Biochemist: The target is a CBS domain-containing protein from Streptomyces, possibly just one domain of it: MTPLRTQLRRTSPDEAATRASDHMTVEVALSVMAADRTGRLLVCDGDDRPTGLVTRAQLAAARAASSYTDRLRLRDVVGAAAPAC

The binder starts as this nanobody, numbered sequentially along the chain: QVQLVESGGGSVQAGGSLRLSCAASGVLSGILVLGWFRQAPGKQREFVAAIDTRDGSTYYADSVKGRFTITRDNAKNTMYLQMDSLKPEDTAVYYCNAYKRLSSGRYQEYWGQGTQVTVSS

Where does it sit?

Structural biologist: On a largely helical patch. The target's Val28, Ser31, Val32 and Ala35 offer a small, mostly nonpolar surface, bordered by loop residues such as Met24 and by the charges of Arg19, Glu27, Arg63, Asp70 and Arg73. The nanobody meets it with all three CDR loops and part of its framework. Every structure and binding change here is a computer prediction, not an observation.

Biochemist: What happens when the binder gets V33K and Y99L?

Structural biologist: The pair is predicted to be severely damaging. Val33 in CDR1 rests against the target's Val28 and Ser31, while Tyr99 in CDR3 touches Ser31 and hydrogen-bonds to Arg63. The mutant cannot be placed reliably. Lysine brings charge to a snug spot and leucine cannot hydrogen-bond, so either could be responsible.

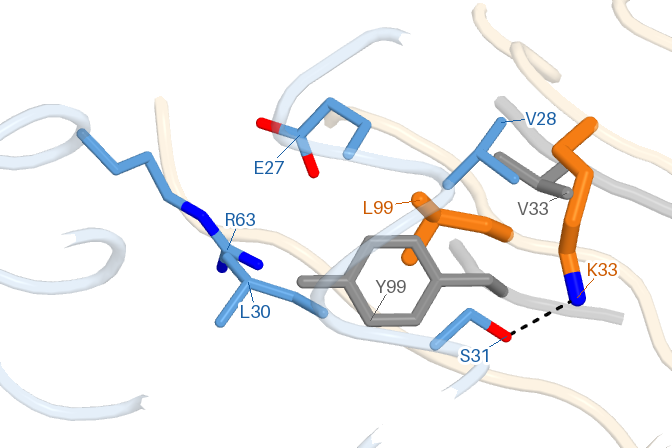
V33K and Y99L, with old side chains in gray, new ones in orange, and the target's Glu27, Val28, Ser31 and Arg63 in blue. In every panel, a dashed line is a polar contact in that particular model; the description keeps to bonds found in a majority of the models.

Biochemist: And Y59M with Y107H?

Structural biologist: Affinity is expected to fall sharply. The binder's Tyr59 in CDR2 covers the target's Met24 and Val28, and Tyr107 in CDR3 lies against Glu27 and Arg63. Both replacements give up a broad tyrosine ring, but with no dependable pose I cannot apportion the loss.

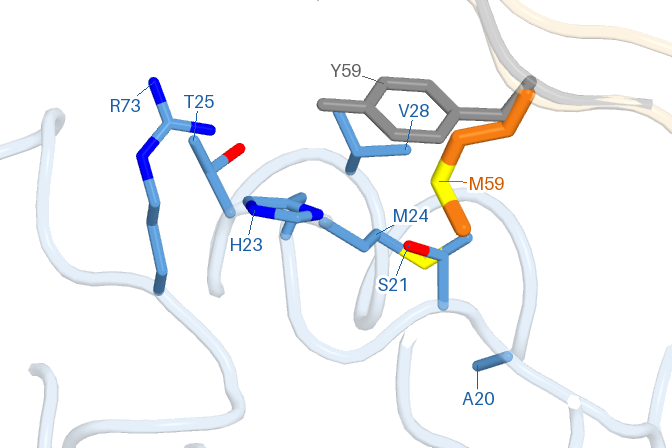
Y59M laid onto the earlier design's pose, near the target's His23, Met24 and Val28.

Biochemist: What about D55G with Y99L?

Structural biologist: That is computed to be highly unfavorable. Asp55 in CDR2 forms a salt bridge with the target's Arg73, which glycine cannot make, and leucine again lacks Tyr99's hydroxyl for Arg63. The mutant's position is uncertain, and neither mutation is isolated.

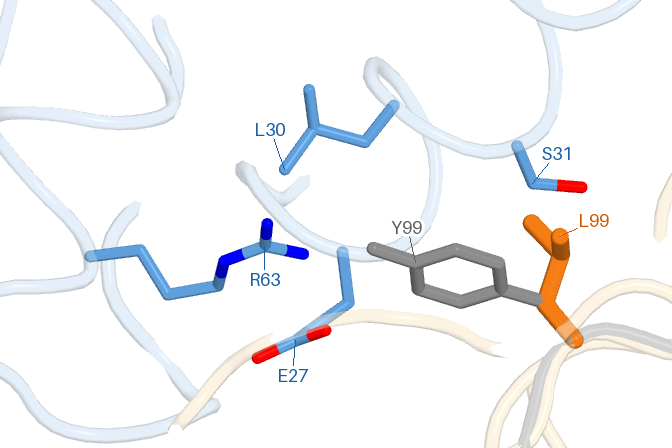
Y99L laid onto the earlier design's pose, beside the target's Glu27, Ser31 and Arg63.

Biochemist: L32A on its own?

Structural biologist: It is expected to reduce affinity greatly. Leu32 in CDR1 leans on the target's Glu27, and with alanine no convincing complex emerges. Glutamate has a nonpolar stem beneath its charge, and alanine is probably too short to cover it.

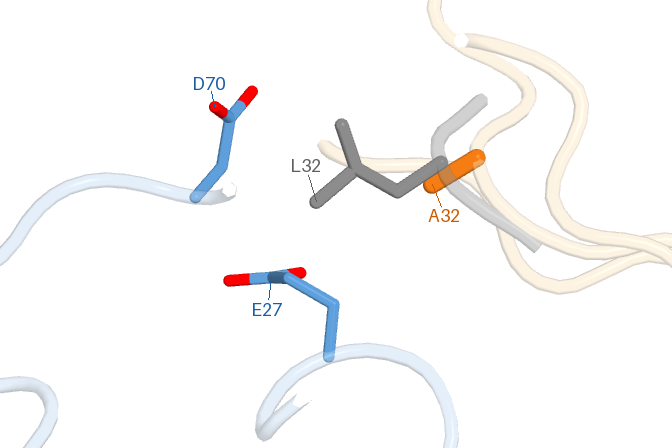
L32A with the target's Glu27 and Asp70.

Biochemist: How does R54S with Q108E fare?

Structural biologist: This mutant is predicted to be advantageous and becomes the current lead. In CDR2, Arg54 touches and salt-bridges the target's Asp70, whereas Ser54 hydrogen-bonds to Arg71. Position 108 in CDR3 makes no lasting contact either way, and the binder's Tyr59 gains contact with the target's Ser21. A small neutral residue may suit the neighborhood of Arg71 better than another arginine, though the mutations come together and neither can claim the gain.

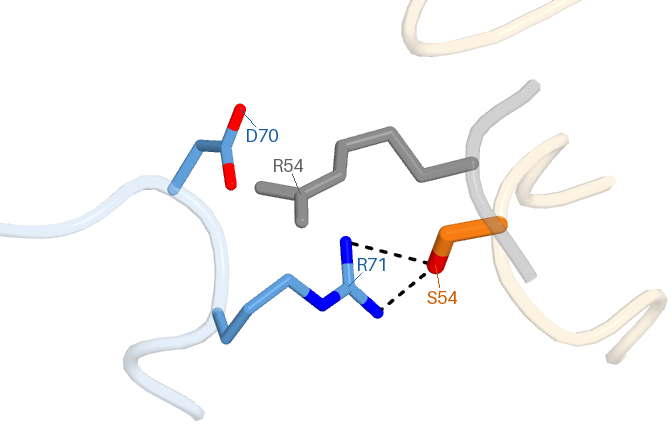
R54S with the target's Asp70 and Arg71.

Biochemist: Keeping those two, what does D52S do?

Structural biologist: The prediction is that it is very damaging. In the current lead, Asp52 of CDR2 touches the target's Val28 and salt-bridges Arg71. Serine only grazes Ala35, and the nanobody shifts. It loses the bridge from Asp55 to Arg73, Tyr59's contact with Ser21, and a hydrogen bond from Tyr107 to Glu27. The aspartate seems to help position the whole binder.

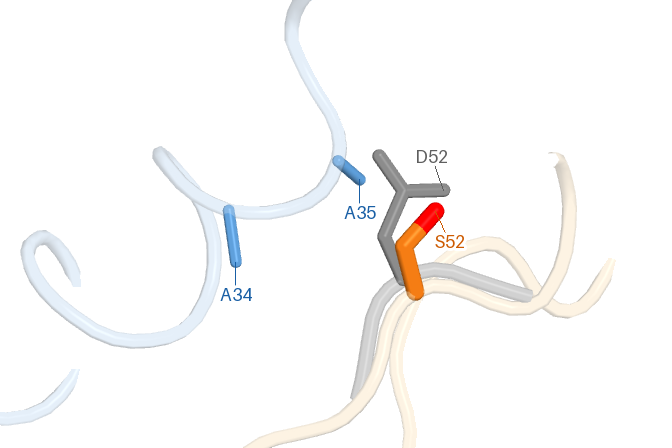
D52S with the old binder laid onto the new pose, near the target's Ala34 and Ala35.

Biochemist: V33K together with S57N?

Structural biologist: A large loss of affinity is expected. Val33 sits against the target's Val28 and Ser31, and Ser57 in CDR2 hydrogen-bonds to His23. The mutant has no trustworthy placement. Both mutants carrying Lys33 fare badly, which suggests a long charged chain fits poorly there, but each has a second mutation.

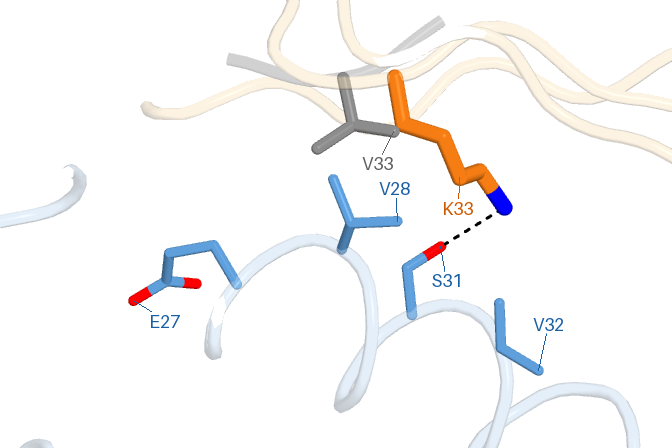
V33K among the target's Glu27, Val28, Ser31 and Val32.

Biochemist: What about Y107D?

Structural biologist: It is computed to be strongly unfavorable. The binder's Tyr107 contacts both Glu27 and Arg63 of the target, hydrogen-bonding to the glutamate. Aspartate gains a salt bridge with Arg63 but puts a negative charge near Glu27. Elsewhere the binder's Arg101 pairs with Glu27 and Asp52 hydrogen-bonds to Thr25, while its Arg45 comes close to the like-charged Arg37 and Tyr59 loses Ser21. A neutral ring presumably suits two opposite charges better than an acid that attracts one and repels the other.

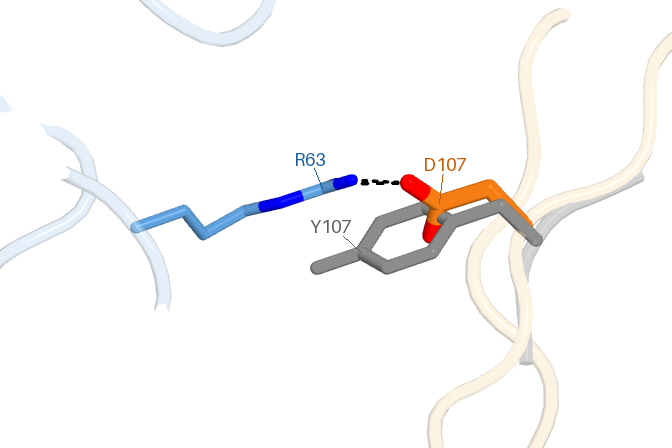
Y107D with the old binder laid onto the new pose, beside the target's Arg63.

Biochemist: And D55K with Y59I?

Structural biologist: Together they are expected to reduce affinity. The nanobody adopts a different pose. Asp55's bridge to the target's Arg73 is gone, and lysine finds no stable partner. Ile59 touches Glu27, whereas Tyr59 spans Ser21, His23, Met24 and Val28. The charge reversal and the lost ring are both plausible causes.

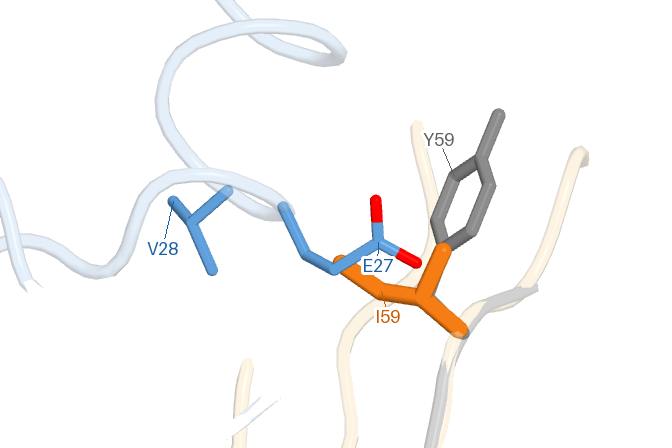
Y59I with the old binder laid onto the new pose, near the target's Glu27 and Val28.

Biochemist: Suppose Y107D is combined with E108Q?

Structural biologist: The combination is predicted to be heavily damaging. Asp107 again bridges to the target's Arg63 while sitting near Glu27, and position 108 still has no steady contact. The binder's Arg45 hydrogen-bonds to the backbone of Ala35, Asp52 bonds to Thr25 and Asp55 touches Arg71, but Tyr59 loses Ser21 and Tyr99 its bond to Arg63. Removing the neighboring negative charge does not rescue Asp107.

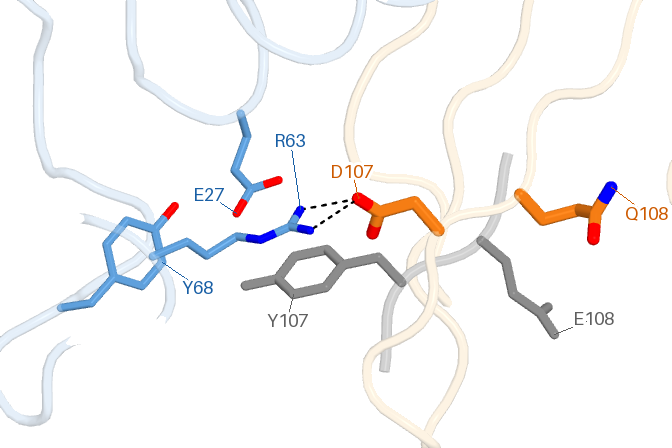
Y107D and E108Q with the target's Glu27, Arg63 and Tyr68.

Biochemist: What does D55E do?

Structural biologist: It is computed to be very unfavorable. Glutamate keeps the charge that Asp55 presents to the target's Arg73, yet no reliable pose results. I infer that reach matters as well as charge, since the side chain is only one methylene longer.

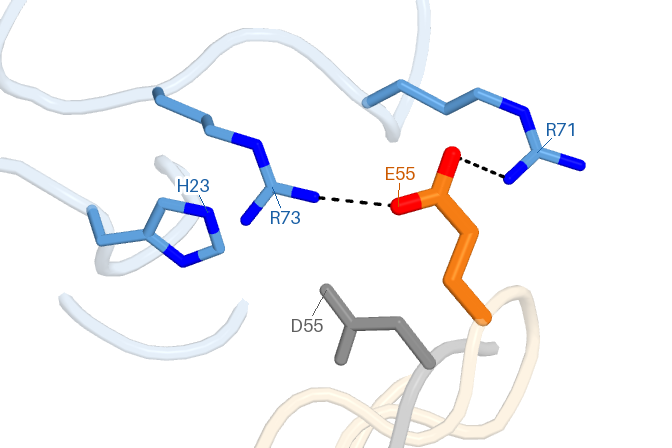
D55E with the target's His23, Arg71 and Arg73.

Biochemist: And L32Y?

Structural biologist: Expect a steep drop in affinity. Tyrosine replaces the leucine lying against the target's Glu27, and the complex becomes poorly defined. With alanine also faring badly, the position appears to need a medium-sized aliphatic chain.

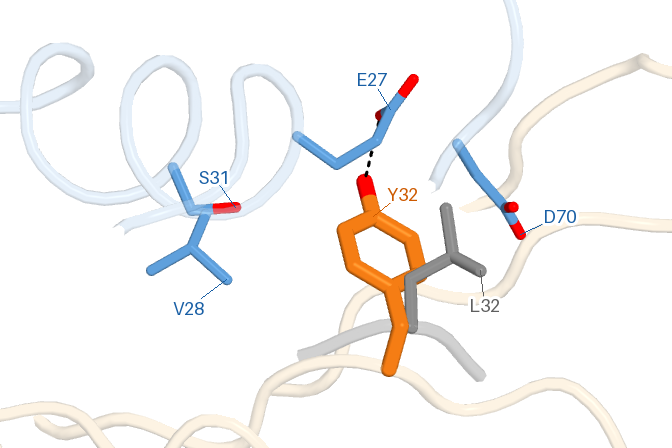
L32Y near the target's Glu27, Val28, Ser31 and Asp70.

Biochemist: How about Y59E?

Structural biologist: That is predicted to be seriously damaging. The binder's Tyr59 spreads over the target's Ser21, His23, Met24 and Val28, and the glutamate mutant has no credible placement. A flexible acid is probably a poor cover for this partly greasy surface.

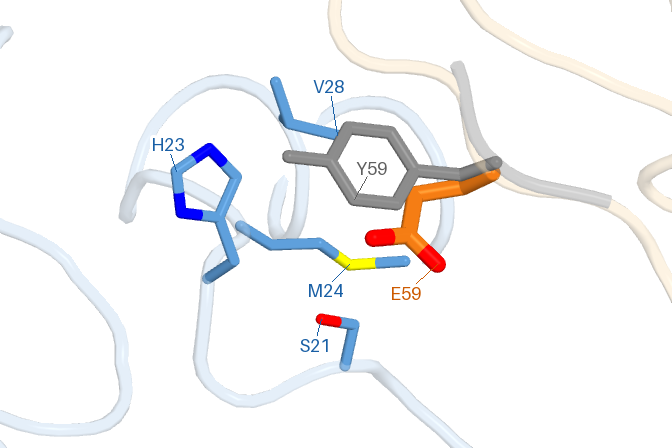
Y59E laid onto the earlier design's pose, beside the target's Ser21, His23, Met24 and Val28.

Biochemist: Y59F?

Structural biologist: It too is computed to be deeply unfavorable, with no settled pose. Phenylalanine keeps the ring and lacks only the hydroxyl, so that group seems to matter. The contacts do not explain why, as Tyr59 shows no hydrogen bond to the target.

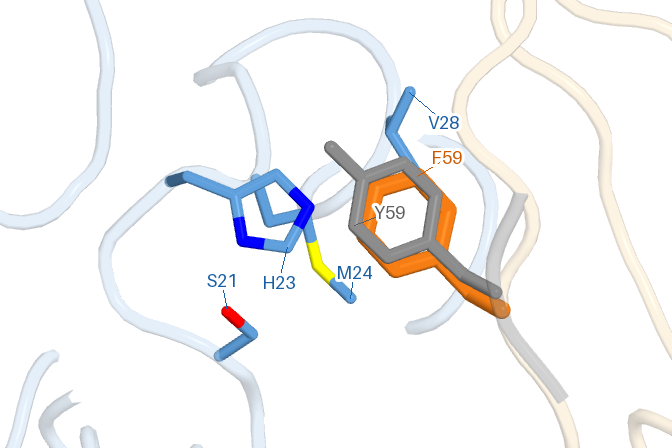
Y59F with the target's Ser21, His23, Met24 and Val28.

Biochemist: And Y59W?

Structural biologist: Tryptophan is expected to reduce affinity drastically. Again the nanobody cannot be positioned with confidence. Aromatic character alone seems insufficient for the patch around the target's Met24, which may require tyrosine's particular shape and polar tip.

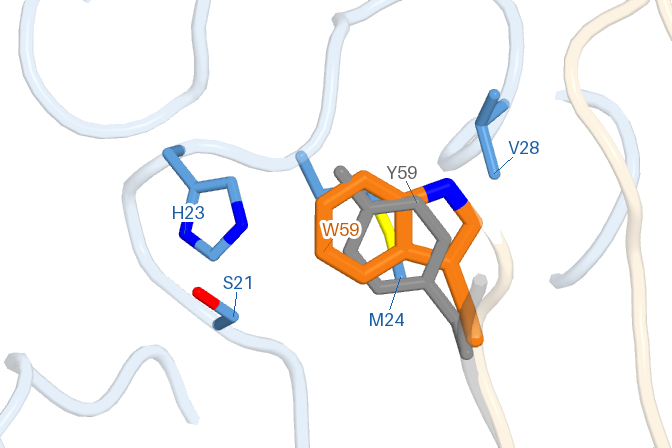
Y59W with the target's Ser21, His23, Met24 and Val28.

Biochemist: What comes of E109D?

Structural biologist: It is computed to be favorable, and this mutant becomes the current lead. Position 109 in CDR3 only brushes the target's Ala34, as either glutamate or aspartate, so the contacts do not account for the gain. The shorter chain might subtly affect the loop's conformation.

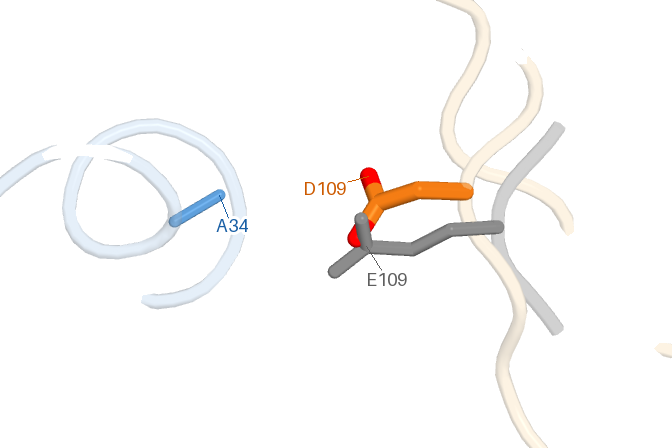
E109D beside the target's Ala34.

Biochemist: With that retained, Y59R and Y107A?

Structural biologist: The pair is predicted to be profoundly damaging. It removes the ring covering the target's Ser21, His23, Met24 and Val28, along with the one against Glu27 and Arg63. No dependable pose remains. The individual effects cannot be separated, though the result agrees with the other mutations at both positions.

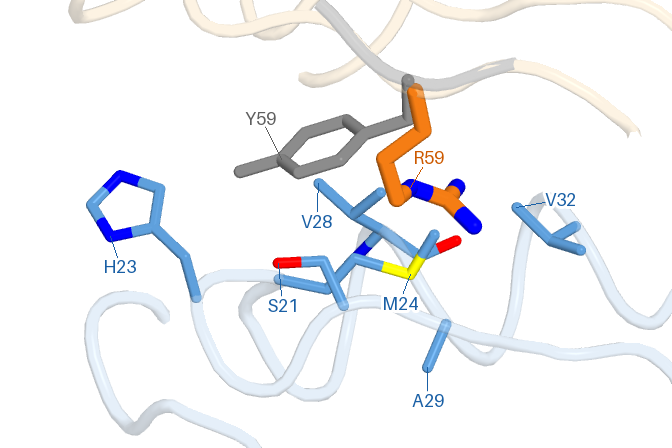
Y59R laid onto the earlier design's pose, near the target's Ser21, His23, Met24 and Val28.

Biochemist: Which design is best overall?

Structural biologist: The one carrying R54S, Q108E and E109D. It is predicted to bind far better than the start, with moderate confidence in the modelled interface: QVQLVESGGGSVQAGGSLRLSCAASGVLSGILVLGWFRQAPGKQREFVAAIDTSDGSTYYADSVKGRFTITRDNAKNTMYLQMDSLKPEDTAVYYCNAYKRLSSGRYEDYWGQGTQVTVSS

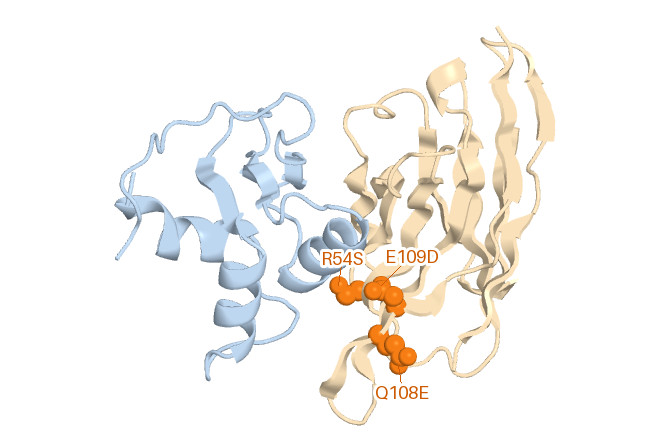
The whole final complex, with the target pale blue, the binder pale orange, and side chains that differ from the start as orange spheres.

Biochemist: So what does this target want from a binder?

Structural biologist: The predictions favor nonpolar cover for its central helix. The binder's Leu32 meets Glu27 and Val33 meets Val28 and Ser31, while framework residues Phe37, Phe47 and Trp111 cover Val32, Ala34 and Ala35. They favor tyrosine at binder position 59, over the patch around Met24, and at 107, against Glu27 and Arg63. Tyr99 hydrogen-bonds to that same charged pair, although it is never mutated alone.

Around this core, they favor aspartate at binder positions 52, by the target's Val28, and 55, opposite Arg73. The binder's Ser57, Asp62 and Gln44 add polar links to His23, Arg19 and Arg37, none tested in isolation. The predicted gains come at the margins, from Ser54 with Glu108 and from Asp109.

They argue against shrinking or enlarging Leu32, putting an acid at 107 beside the target's Glu27, and probably placing lysine at 33. Even close substitutes, such as phenylalanine at 59 or glutamate at 55, are computed to be strongly unfavorable.